# Shaping an antibody interface on Penicillium profilin

The target is Penicillium profilin, an actin-binding protein: MSWQGWVDQTLVGSTKIDKAAIFSAAGDALLATSAGFNVQQGEVQCILRGFEDSIPLYSGGLYVAGEKLMVTKADDQSIFAEKGKEGVCVVRSSQSIVIAHYPETVQPREAASIVGQLANYLTSIGY

The starting binder is an antibody Fv: VH: EVQLVESGGGLVQPGRSLRLSCTTSGFTFTFTRDSWFRQAPGKGLEWVGFIQSKEVGGTAEYAAFVKGRFTISRDDSRSIAYLQMTSLKPEDTAVYYCSRNPVFNPIKEYWGQGTLVTVSS VL: DILMTQTPLSLSVTPGQPASISCKSSQSLLRSFDLTELYWYLQKPGQSPQLLIYEASNRASGVPERFSGSGSGTDFTLKIRRVEAEDVGVYYCMQGLQPPLTFGQGTKVEIK

Modelled complex:
């Protein structure tokens, strides 16, 4: 399965994620993205720093595709952030960073389930 | 509309074999898991095993009580899953259900109507 | 194998009243990313099982809001806020953490 297949079929095709992108674990390569979801390299570098130290994320928020979101939970493997009732789930696998946006009609836990299951699977097969 | 239809059930003598089929239509996910469950008359649900599509490794897992006697396979080009049962015992008498879900999105899980297997002499 | 224990095994409920079903696992069902591999099913009379709740607390597609799941680790609860006549049937919890996948004994819910 291609990286674009994971974005299109697993994430967006779930109907719970409306925009998604996958970056290399180092954040230096875009592996796949849904149309119009323009996550920038500087945003990914902030995400990577947030995995190492989440305190600035809680105070300064998270920017994804130019939108500022308020961080609700962050640890070394995942960052969750919200803007009103919509939000973003960011999780890492061993070789990738999965960034998924969910619309206001979706519960954060529903989105987190899909993204977390994909990340666990990718790690299990070496990615 | 997604539909799963089991077939192949019936009356069979102990020690014999039977192959159940589960035909799926309308399912659009590529990364899938096909599961078999059973329910003896008047009893609870019991997991028999599952197989995953080749896109997610094609691996199968089985319950201990049927390991070595039952084999699950699938034909992805025809959207059919199979349960090959051998060395059938009276305690295998049950309604057998197939189920299909996307591996990464359990919110959408579909079940067939069940097919009865009766193992009796 | 992970043992799943449901209580009660039978429940008679007046329409419009709440119902609560407990499920306990013999070991934690927690996985990475706070995923909990606990599932609830309803089998209505004469029908195939249908998924109600996935991963302890998420409602499956088309499941009414009166159903809710909660719990973590080893202790889980399914609640029906206001029981309706169509809710009769047998409710099962199941763990999906590791093969063999295992069910609780079932809880039969009836209207009195």
């Amino acid at each position: 399965m291609s990286w674009q297949g994971w974005v299109d079929q697993t994430l967006v095709g779930s109907t719970k994620i409306d925009k998604a992108a996958i970056f290399s674990a180092a954040g230096d390569a875009l592996l796949a993205t849904s149309a119009g979801f323009n996550v920038q390299q500087g945003e990914v570098q902030c995400i990577l720093r947030g995995f190492e130290d989440s305190i600035p994320l809680y105070s300064g928020g998270l920017y994804v595709a130019g939108e500022k979101l308020m961080v609700t939970k962050a640890d070394d493997q995942s960052i969750f952030a919200e803007k009103g009732k919509e939000g973003v789930c960011v999780v890492r696998s061993s070789q990738s960073i999965v960034i998924a946006h969910y619309p206001e009609t979706v519960q954060p836990r529903e989105a987190a389930s899909i993204v977390g299951q994909l990340a666990n699977y990718l790690t299990s097969i070496g990615y | 509309e997604v539909q799963l239809v089991e077939s192949g059930g019936g009356l069979v003598q102990p020690g014999r074999s039977l192959r159940l089929s589960c035909t799926t239509s309308g399912f659009t996910f590529t990364f899938t898991r096909d599961s078999w469950f059973r329910q003896a008359p008047g009893k609870g649900l019991e997991w028999v095993g599952f197989i995953q599509s080749k896109e997610v490794g094609g691996t199968a897992e089985y319950a201990a009580f049927v390991k070595g006697r039952f084999t699950i396979s699938r034909d992805d080009s025809r959207s059919i899953a199979y349960l090959q049962m051998t060395s059938l015992k009276p305690e295998d008498t049950a309604v057998y259900y197939c189920s299909r879900n996307p591996v990464f999105n359990p919110i959408k899980e579909y079940w067939g109507q069940g097919t009865l297997v009766t193992v009796s002499s | 194998d992970i043992l799943m224990t449901q209580t009660p095994l039978s429940l008679s409920v007046t329409p419009g009243q709440p119902a609560s079903i407990s499920c306990k696992s013999s070991q934690s069902l927690l996985r990475s990313f706070d995923l909990t591999e606990l599932y609830w099913y309803l089998q209505k009379p004469g029908q195939s099982p249908q998924l109600l709740i996935y991963e302890a607390s998420n409602r499956a597609s088309g499941v009414p809001e009166r159903f809710s799941g909660s719990g973590s680790g080893t202790d889980f609860t399914l609640k029906i806020r206001r029981v309706e006549a169509e809710d009769v049937g047998v409710y099962y919890c199941m763990q999906g953490l590791q093969p063999p996948l295992t069910f609780g004994q079932g809880t039969k819910v009836e209207i009195k």

Binder residues are marked HC (heavy chain) or LC (light chain) and numbered sequentially along each chain; unmarked residues belong to profilin. Every structure and every effect on binding described here is predicted by computation, not measured.

The site is largely helical, with W6, Q9 and T10 near profilin's N terminus and R109 through Y121 near its C terminus. The heavy chain reaches both stretches, while the light chain meets the second and the neighboring Q77, S78 and V91. Each step modifies the best design so far and is compared with it.

## The light-chain contacts and nearby heavy-chain loops

Step 1 is HC F29S + LC F33N. HC F29, in CDR-H1, rests on G13, while LC F33, in CDR-L1, lies against Q77, S78, V91, G116, A119 and N120. The pair comes out far behind in the prediction, with no reliable placement on profilin. Two aromatic rings give way to small polar groups, and the broadly engaged LC F33 is plausibly the greater loss.

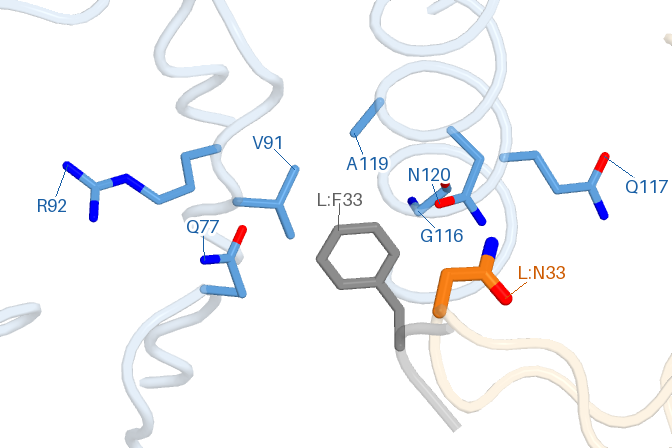
LC F33N overlaid on the earlier pose near Q77, V91 and N120, with the old side chain gray, the new one orange and target residues blue. Each close-up shows one of several predicted models, with close polar atoms joined by dashes; the text follows the consensus of the predictions, so the two can differ.

Step 2, LC F33T + LC L35H, replaces the same ring along with a leucine that covers S113, G116 and Q117. This variant also falls far behind, and its position is uncertain. Because G116 has no side chain, it leaves room on the helix that these more polar residues may fill poorly.

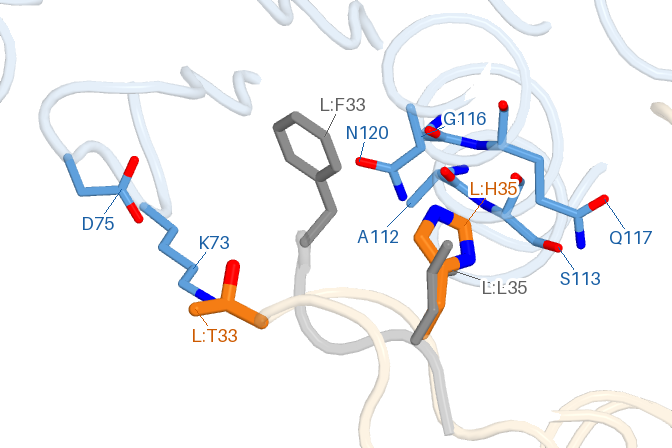
LC F33T + LC L35H overlaid on the earlier pose near S113, G116 and Q117.

In step 3, HC N105M + LC S32A, the CDR-H3 asparagine starts with a hydrogen bond to the S14 backbone, and the serine grazes N120. The prediction comes out about level, and neither substitution is kept. Methionine lies against S14 and I114, and alanine still grazes N120. New nonpolar contact may offset the lost hydrogen bond.

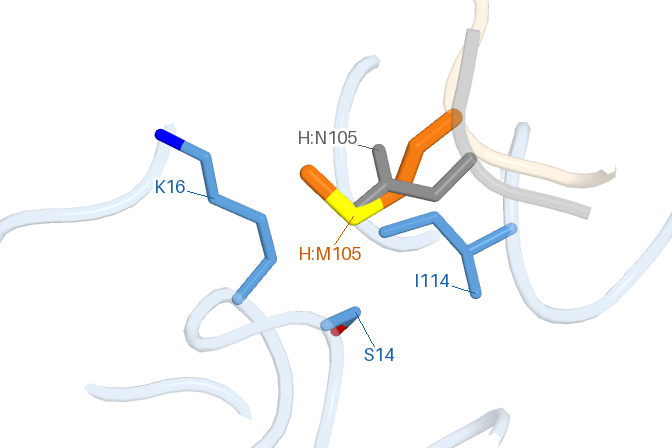
HC N105M beside S14, K16 and I114.

Step 4, LC Y54L, changes a framework tyrosine that only brushes E110 and S113. It lands far behind, without a dependable bound structure. Such light contacts do not explain the loss, though the ring may support neighboring loops.

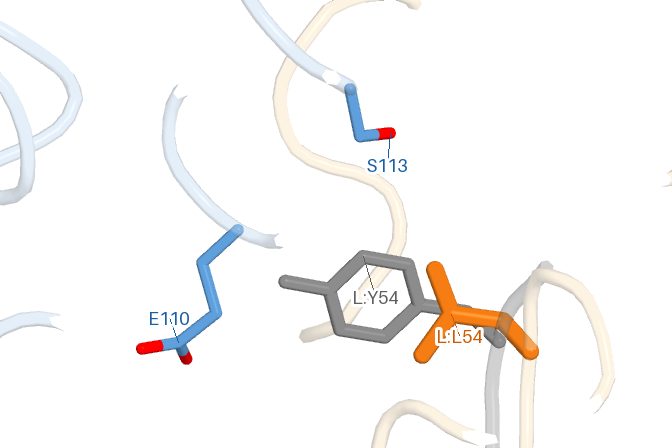
LC Y54L beside E110 and S113.

## CDR-H2 and the surface around Y121

Step 5 is HC Q52P, at a CDR-H2 position with no persistent target contact. It comes out far ahead in the prediction and is carried forward. Proline makes no lasting contact either, but two hydrogen bonds appear elsewhere: from the HC G57 backbone to Y121, and from the LC S32 backbone to N120. Proline restricts backbone rotation, so it may favor a loop shape that seats the whole Fv better.

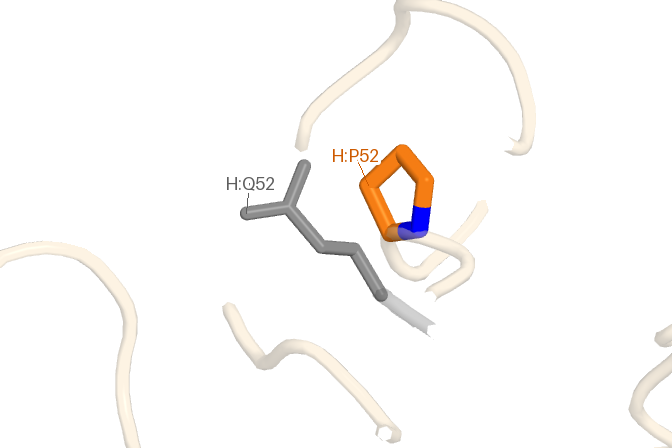
HC Q52P, with no target residue close enough to draw.

Step 6, HC V56G, removes a side chain that leans on W6 and Y121, at a residue whose backbone also hydrogen-bonds to Y121. The design drops far behind, and no trustworthy pose emerges. Glycine offers less nonpolar surface and more flexibility, and either could hurt here.

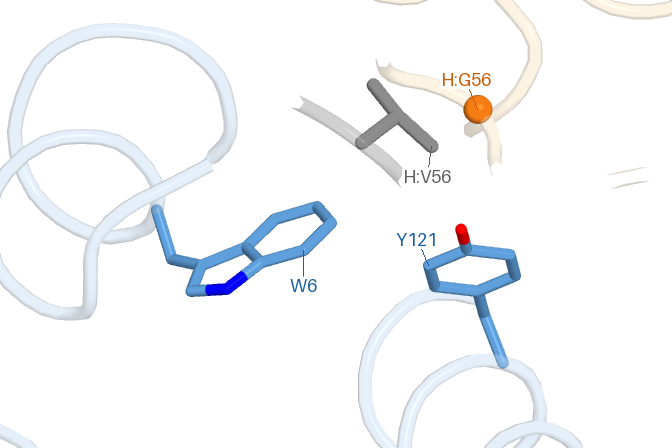
HC V56G beside W6 and Y121.

Step 7, HC G58I, replaces a glycine that skims Y121 and I125. The prediction puts it far behind and leaves the complex unresolved. A branched side chain may crowd the helix, or the loop may need backbone angles that glycine adopts most easily.

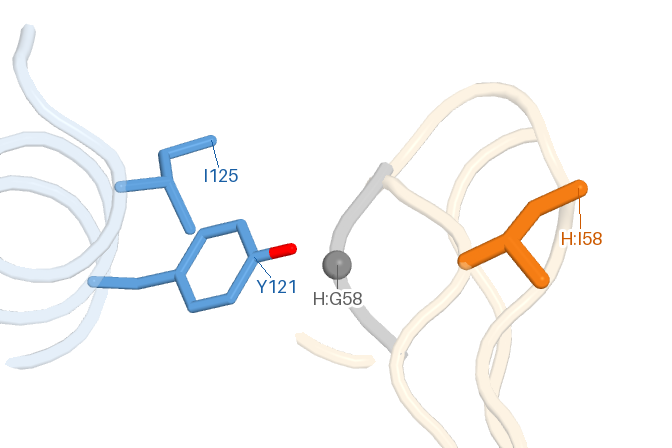
HC G58I overlaid on the earlier pose near Y121 and I125.

Step 8, HC V56L + LC S32N, changes the valine on W6 and Y121 and the serine whose backbone bonds to N120. The result is far behind. Leucine still reaches both rings, but the backbone hydrogen bonds from HC positions 56 and 57 to Y121 disappear, and LC N32 hardly meets N120. Larger side chains may preserve packing while displacing the backbone.

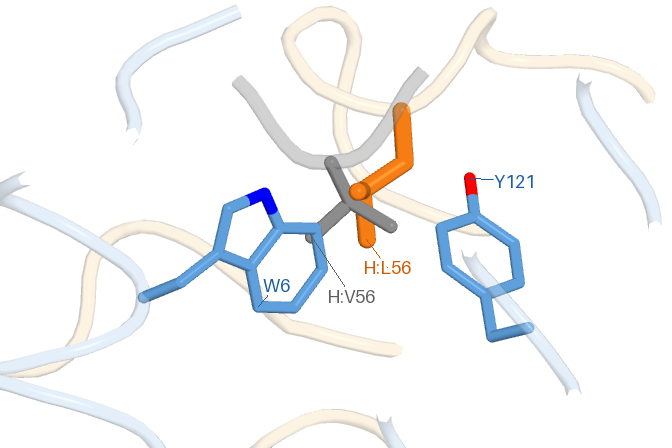
HC V56L beside W6 and Y121.

## Across the two helices

Step 9 is HC T30V + LC Y54R. The threonine hydrogen-bonds to Q9 through both side chain and backbone, and the tyrosine lightly touches E110 and S113. Together they come out far behind, with no settled pose. Valine lacks threonine's hydroxyl, but step 4 suggests that losing the tyrosine could be enough.

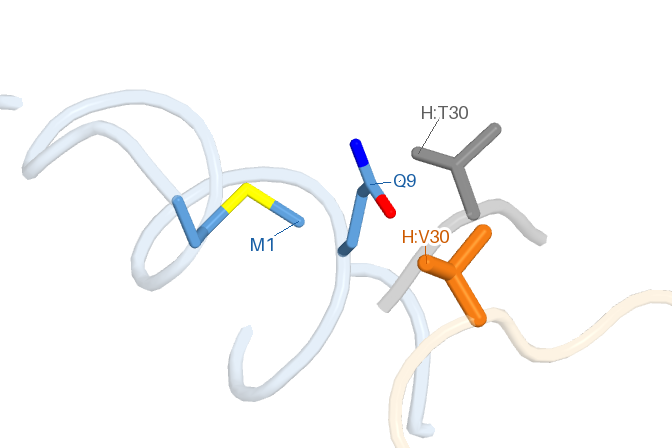
HC T30V beside M1 and Q9.

Step 10, HC V103T + LC F33S, alters a CDR-H3 valine on W6 and the ring lying between V91 and the C-terminal helix. This pair trails far behind and cannot be placed reliably. Both substitutions put hydroxyls where nonpolar groups sit, which probably weakens the packing.

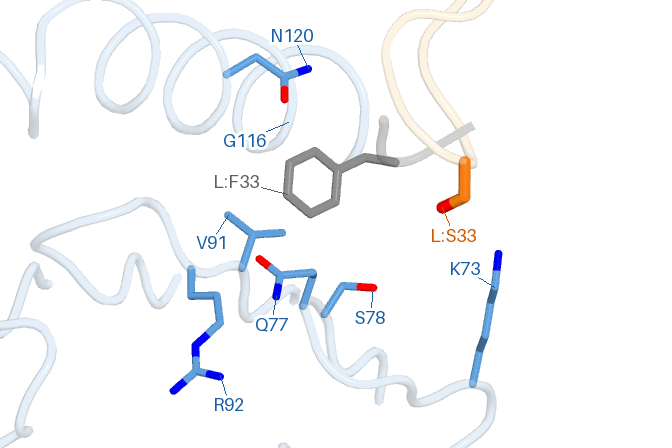
LC F33S overlaid on the earlier pose near Q77, V91 and G116.

In step 11, HC G58S + HC F104K, the glycine skims Y121 and I125, while the phenylalanine spans W6, T10, Q117, L118 and Y121. The variant is far behind in the prediction, and its contacts are uncertain. Burying a charged lysine in this largely nonpolar patch is likely costly, although the lost glycine may also contribute.

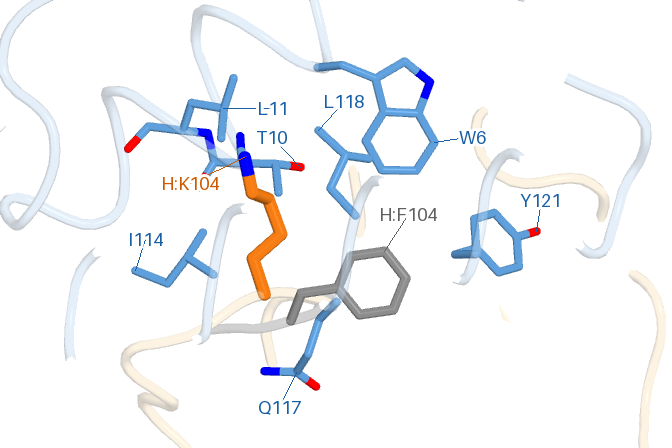
HC F104K overlaid on the earlier pose near W6, L118 and Y121.

Step 12 is HC F31E + LC L35A. The phenylalanine covers G5, W6 and Q9, with a backbone hydrogen bond to Q9, and the leucine covers S113, G116 and Q117. The design finishes far behind, lacking a clear binding geometry. The likely cost is reduced nonpolar coverage of both helices at once.

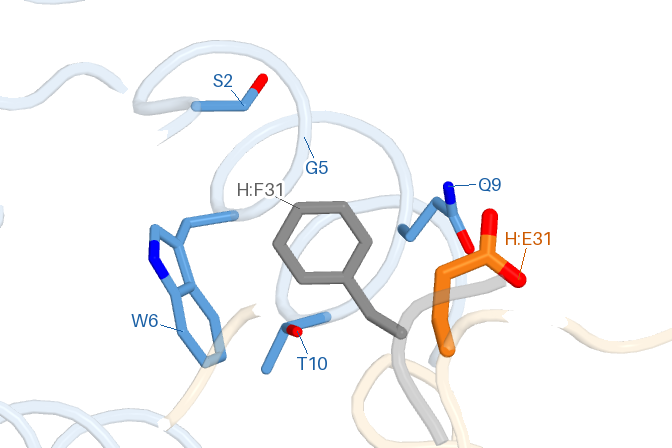
HC F31E overlaid on the earlier pose near G5, W6 and Q9.

## Around CDR-H3 and CDR-L1

Step 13, HC P106F + HC K108F, changes two CDR-H3 residues with no sustained hold on profilin. The pair comes out far ahead and joins HC Q52P in the best design so far. Neither ring makes steady target contact. However, HC V103 now reaches Y121, HC N105 rests on Q117, and LC E37 hydrogen-bonds to Q117. Meanwhile, HC F29 leaves G13, and HC T30 and HC F31 lose their backbone bonds to Q9. The rings may reshape CDR-H3 from within the antibody, though their separate roles are unknown.

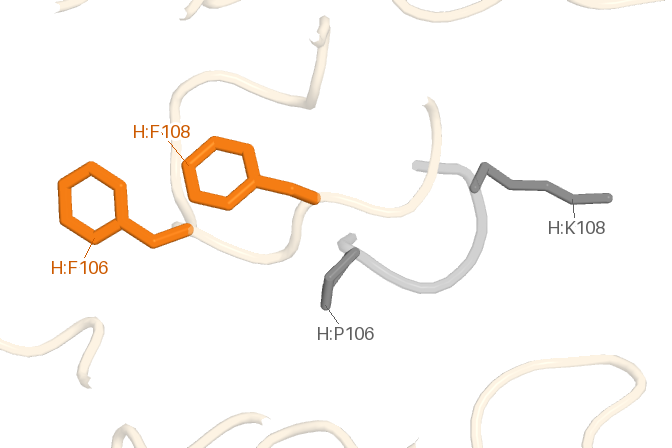
HC P106F + HC K108F, with the old binder overlaid on the new pose and no target residue close enough to draw.

Step 14, HC V103Y + LC L35R, replaces the valine on W6 and Y121 and the leucine on S113, G116 and Q117. It falls far behind, with no convincing pose. Both replacements are larger and may not fit. Histidine, alanine and arginine at LC position 35 all appear in losing pairs, which suggests a preference for a medium-sized nonpolar residue.

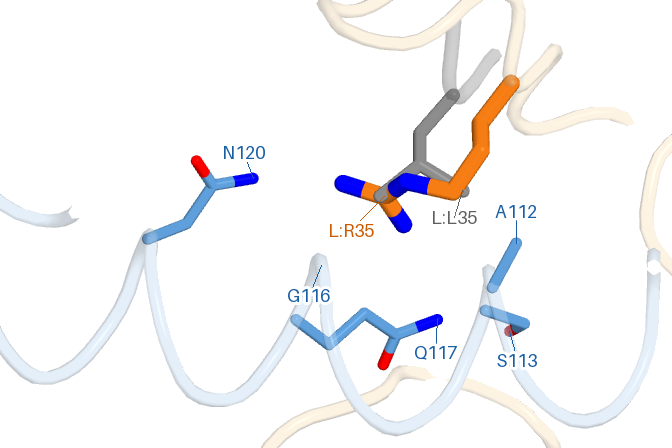
LC L35R beside S113, G116 and Q117.

Step 15 is HC R33F + LC F33Y. The CDR-H1 arginine just reaches Y121, and the light-chain ring occupies its patch by V91 and G116. The prediction places the pair far behind. Yet HC F33 rests on Y121, LC Y33 hydrogen-bonds to the R92 backbone, HC F29 meets Q9 and G13, and HC T30 regains its backbone bond to Q9. Contact with S78 is lost, as is the bond from LC S32 to N120. These changes do not readily explain so large a setback, and added contacts clearly do not guarantee a better prediction.

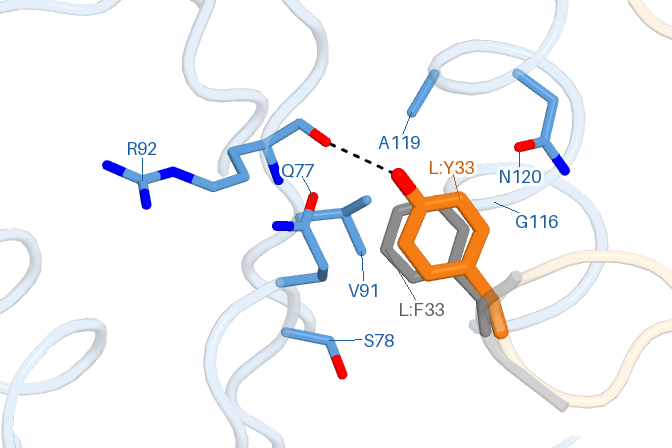
LC F33Y beside S78, V91, R92 and N120.

## The N terminus and the patch between the helices

Step 16 is HC F29S + HC F31Y. By now HC F29 has no stable target contact, and HC F31 touches G5 and W6. The pair comes out ahead in the prediction, and both substitutions are kept. Serine hydrogen-bonds to Q9, while tyrosine covers M1, G5, W6 and Q9 and bonds to the S2 backbone. HC T30 recovers its backbone bond to Q9, and HC E55 forms a backbone-to-backbone bond with M1, although HC V56 leaves W6.

Tyrosine plausibly helps by keeping the ring that glutamate removes in step 12 while adding a polar tip. HC F29S also appears in step 1, with a different partner and background, so a losing pair need not rule out both its members.

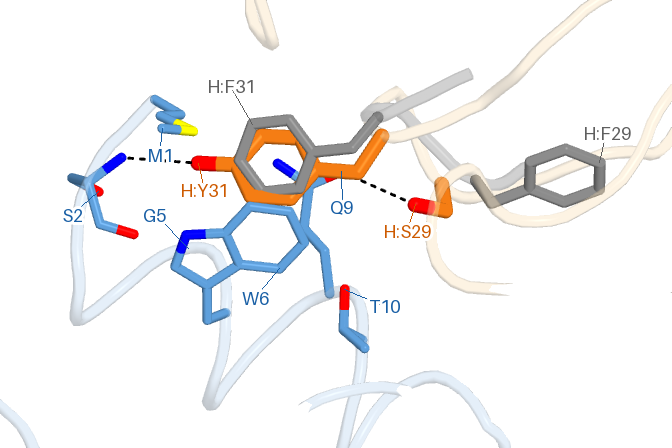
HC F29S + HC F31Y beside M1, S2, W6 and Q9.

Step 17, HC F104L, changes the ring that contacts T10, I114, Q117, L118 and Y121. It comes out behind and is not kept. Leucine retains only T10 and Q117, although LC L35 regains S113. Nonpolar character alone seems insufficient, and the patch probably needs the breadth of a ring.

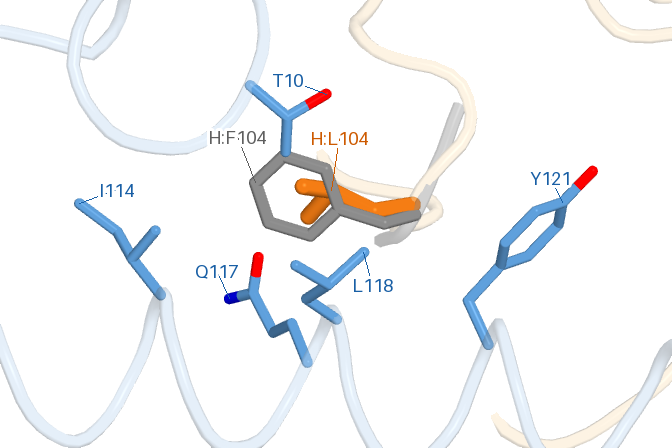
HC F104L beside T10, I114, Q117, L118 and Y121.

## The interface as a whole

The best design overall comes from step 16: VH: EVQLVESGGGLVQPGRSLRLSCTTSGFTSTYTRDSWFRQAPGKGLEWVGFIPSKEVGGTAEYAAFVKGRFTISRDDSRSIAYLQMTSLKPEDTAVYYCSRNPVFNFIFEYWGQGTLVTVSS VL: DILMTQTPLSLSVTPGQPASISCKSSQSLLRSFDLTELYWYLQKPGQSPQLLIYEASNRASGVPERFSGSGSGTDFTLKIRRVEAEDVGVYYCMQGLQPPLTFGQGTKVEIK

It carries HC F29S + HC F31Y + HC Q52P + HC P106F + HC K108F, with the light chain unchanged. It comes out far ahead of the start, and its interface is predicted with confidence.

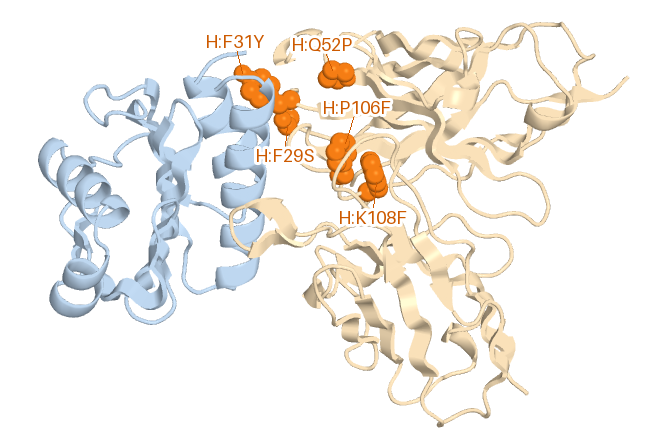
The final complex, with profilin pale blue, the binder pale orange and side chains that differ from the start as orange spheres.

The predictions favor phenylalanine at HC 104, between the helices, and at LC 33, between V91 and G116. Nonpolar HC V103 and LC L35 flank these rings. Of those four positions, only HC 104 is tested alone. Around them lie hydrogen bonds from HC S29 and HC T30 to Q9, HC Y31 to S2, LC E37 and LC E55 to Q117, and the LC S32 backbone to N120.

The predictions also favor residues that probably shape the loops: proline at HC 52 and the phenylalanine pair at HC 106 and 108. They favor keeping HC V56, HC G58 and LC Y54, and avoiding smaller, polar or charged replacements at the central nonpolar contacts, as well as extra bulk where CDR-H2 meets Y121.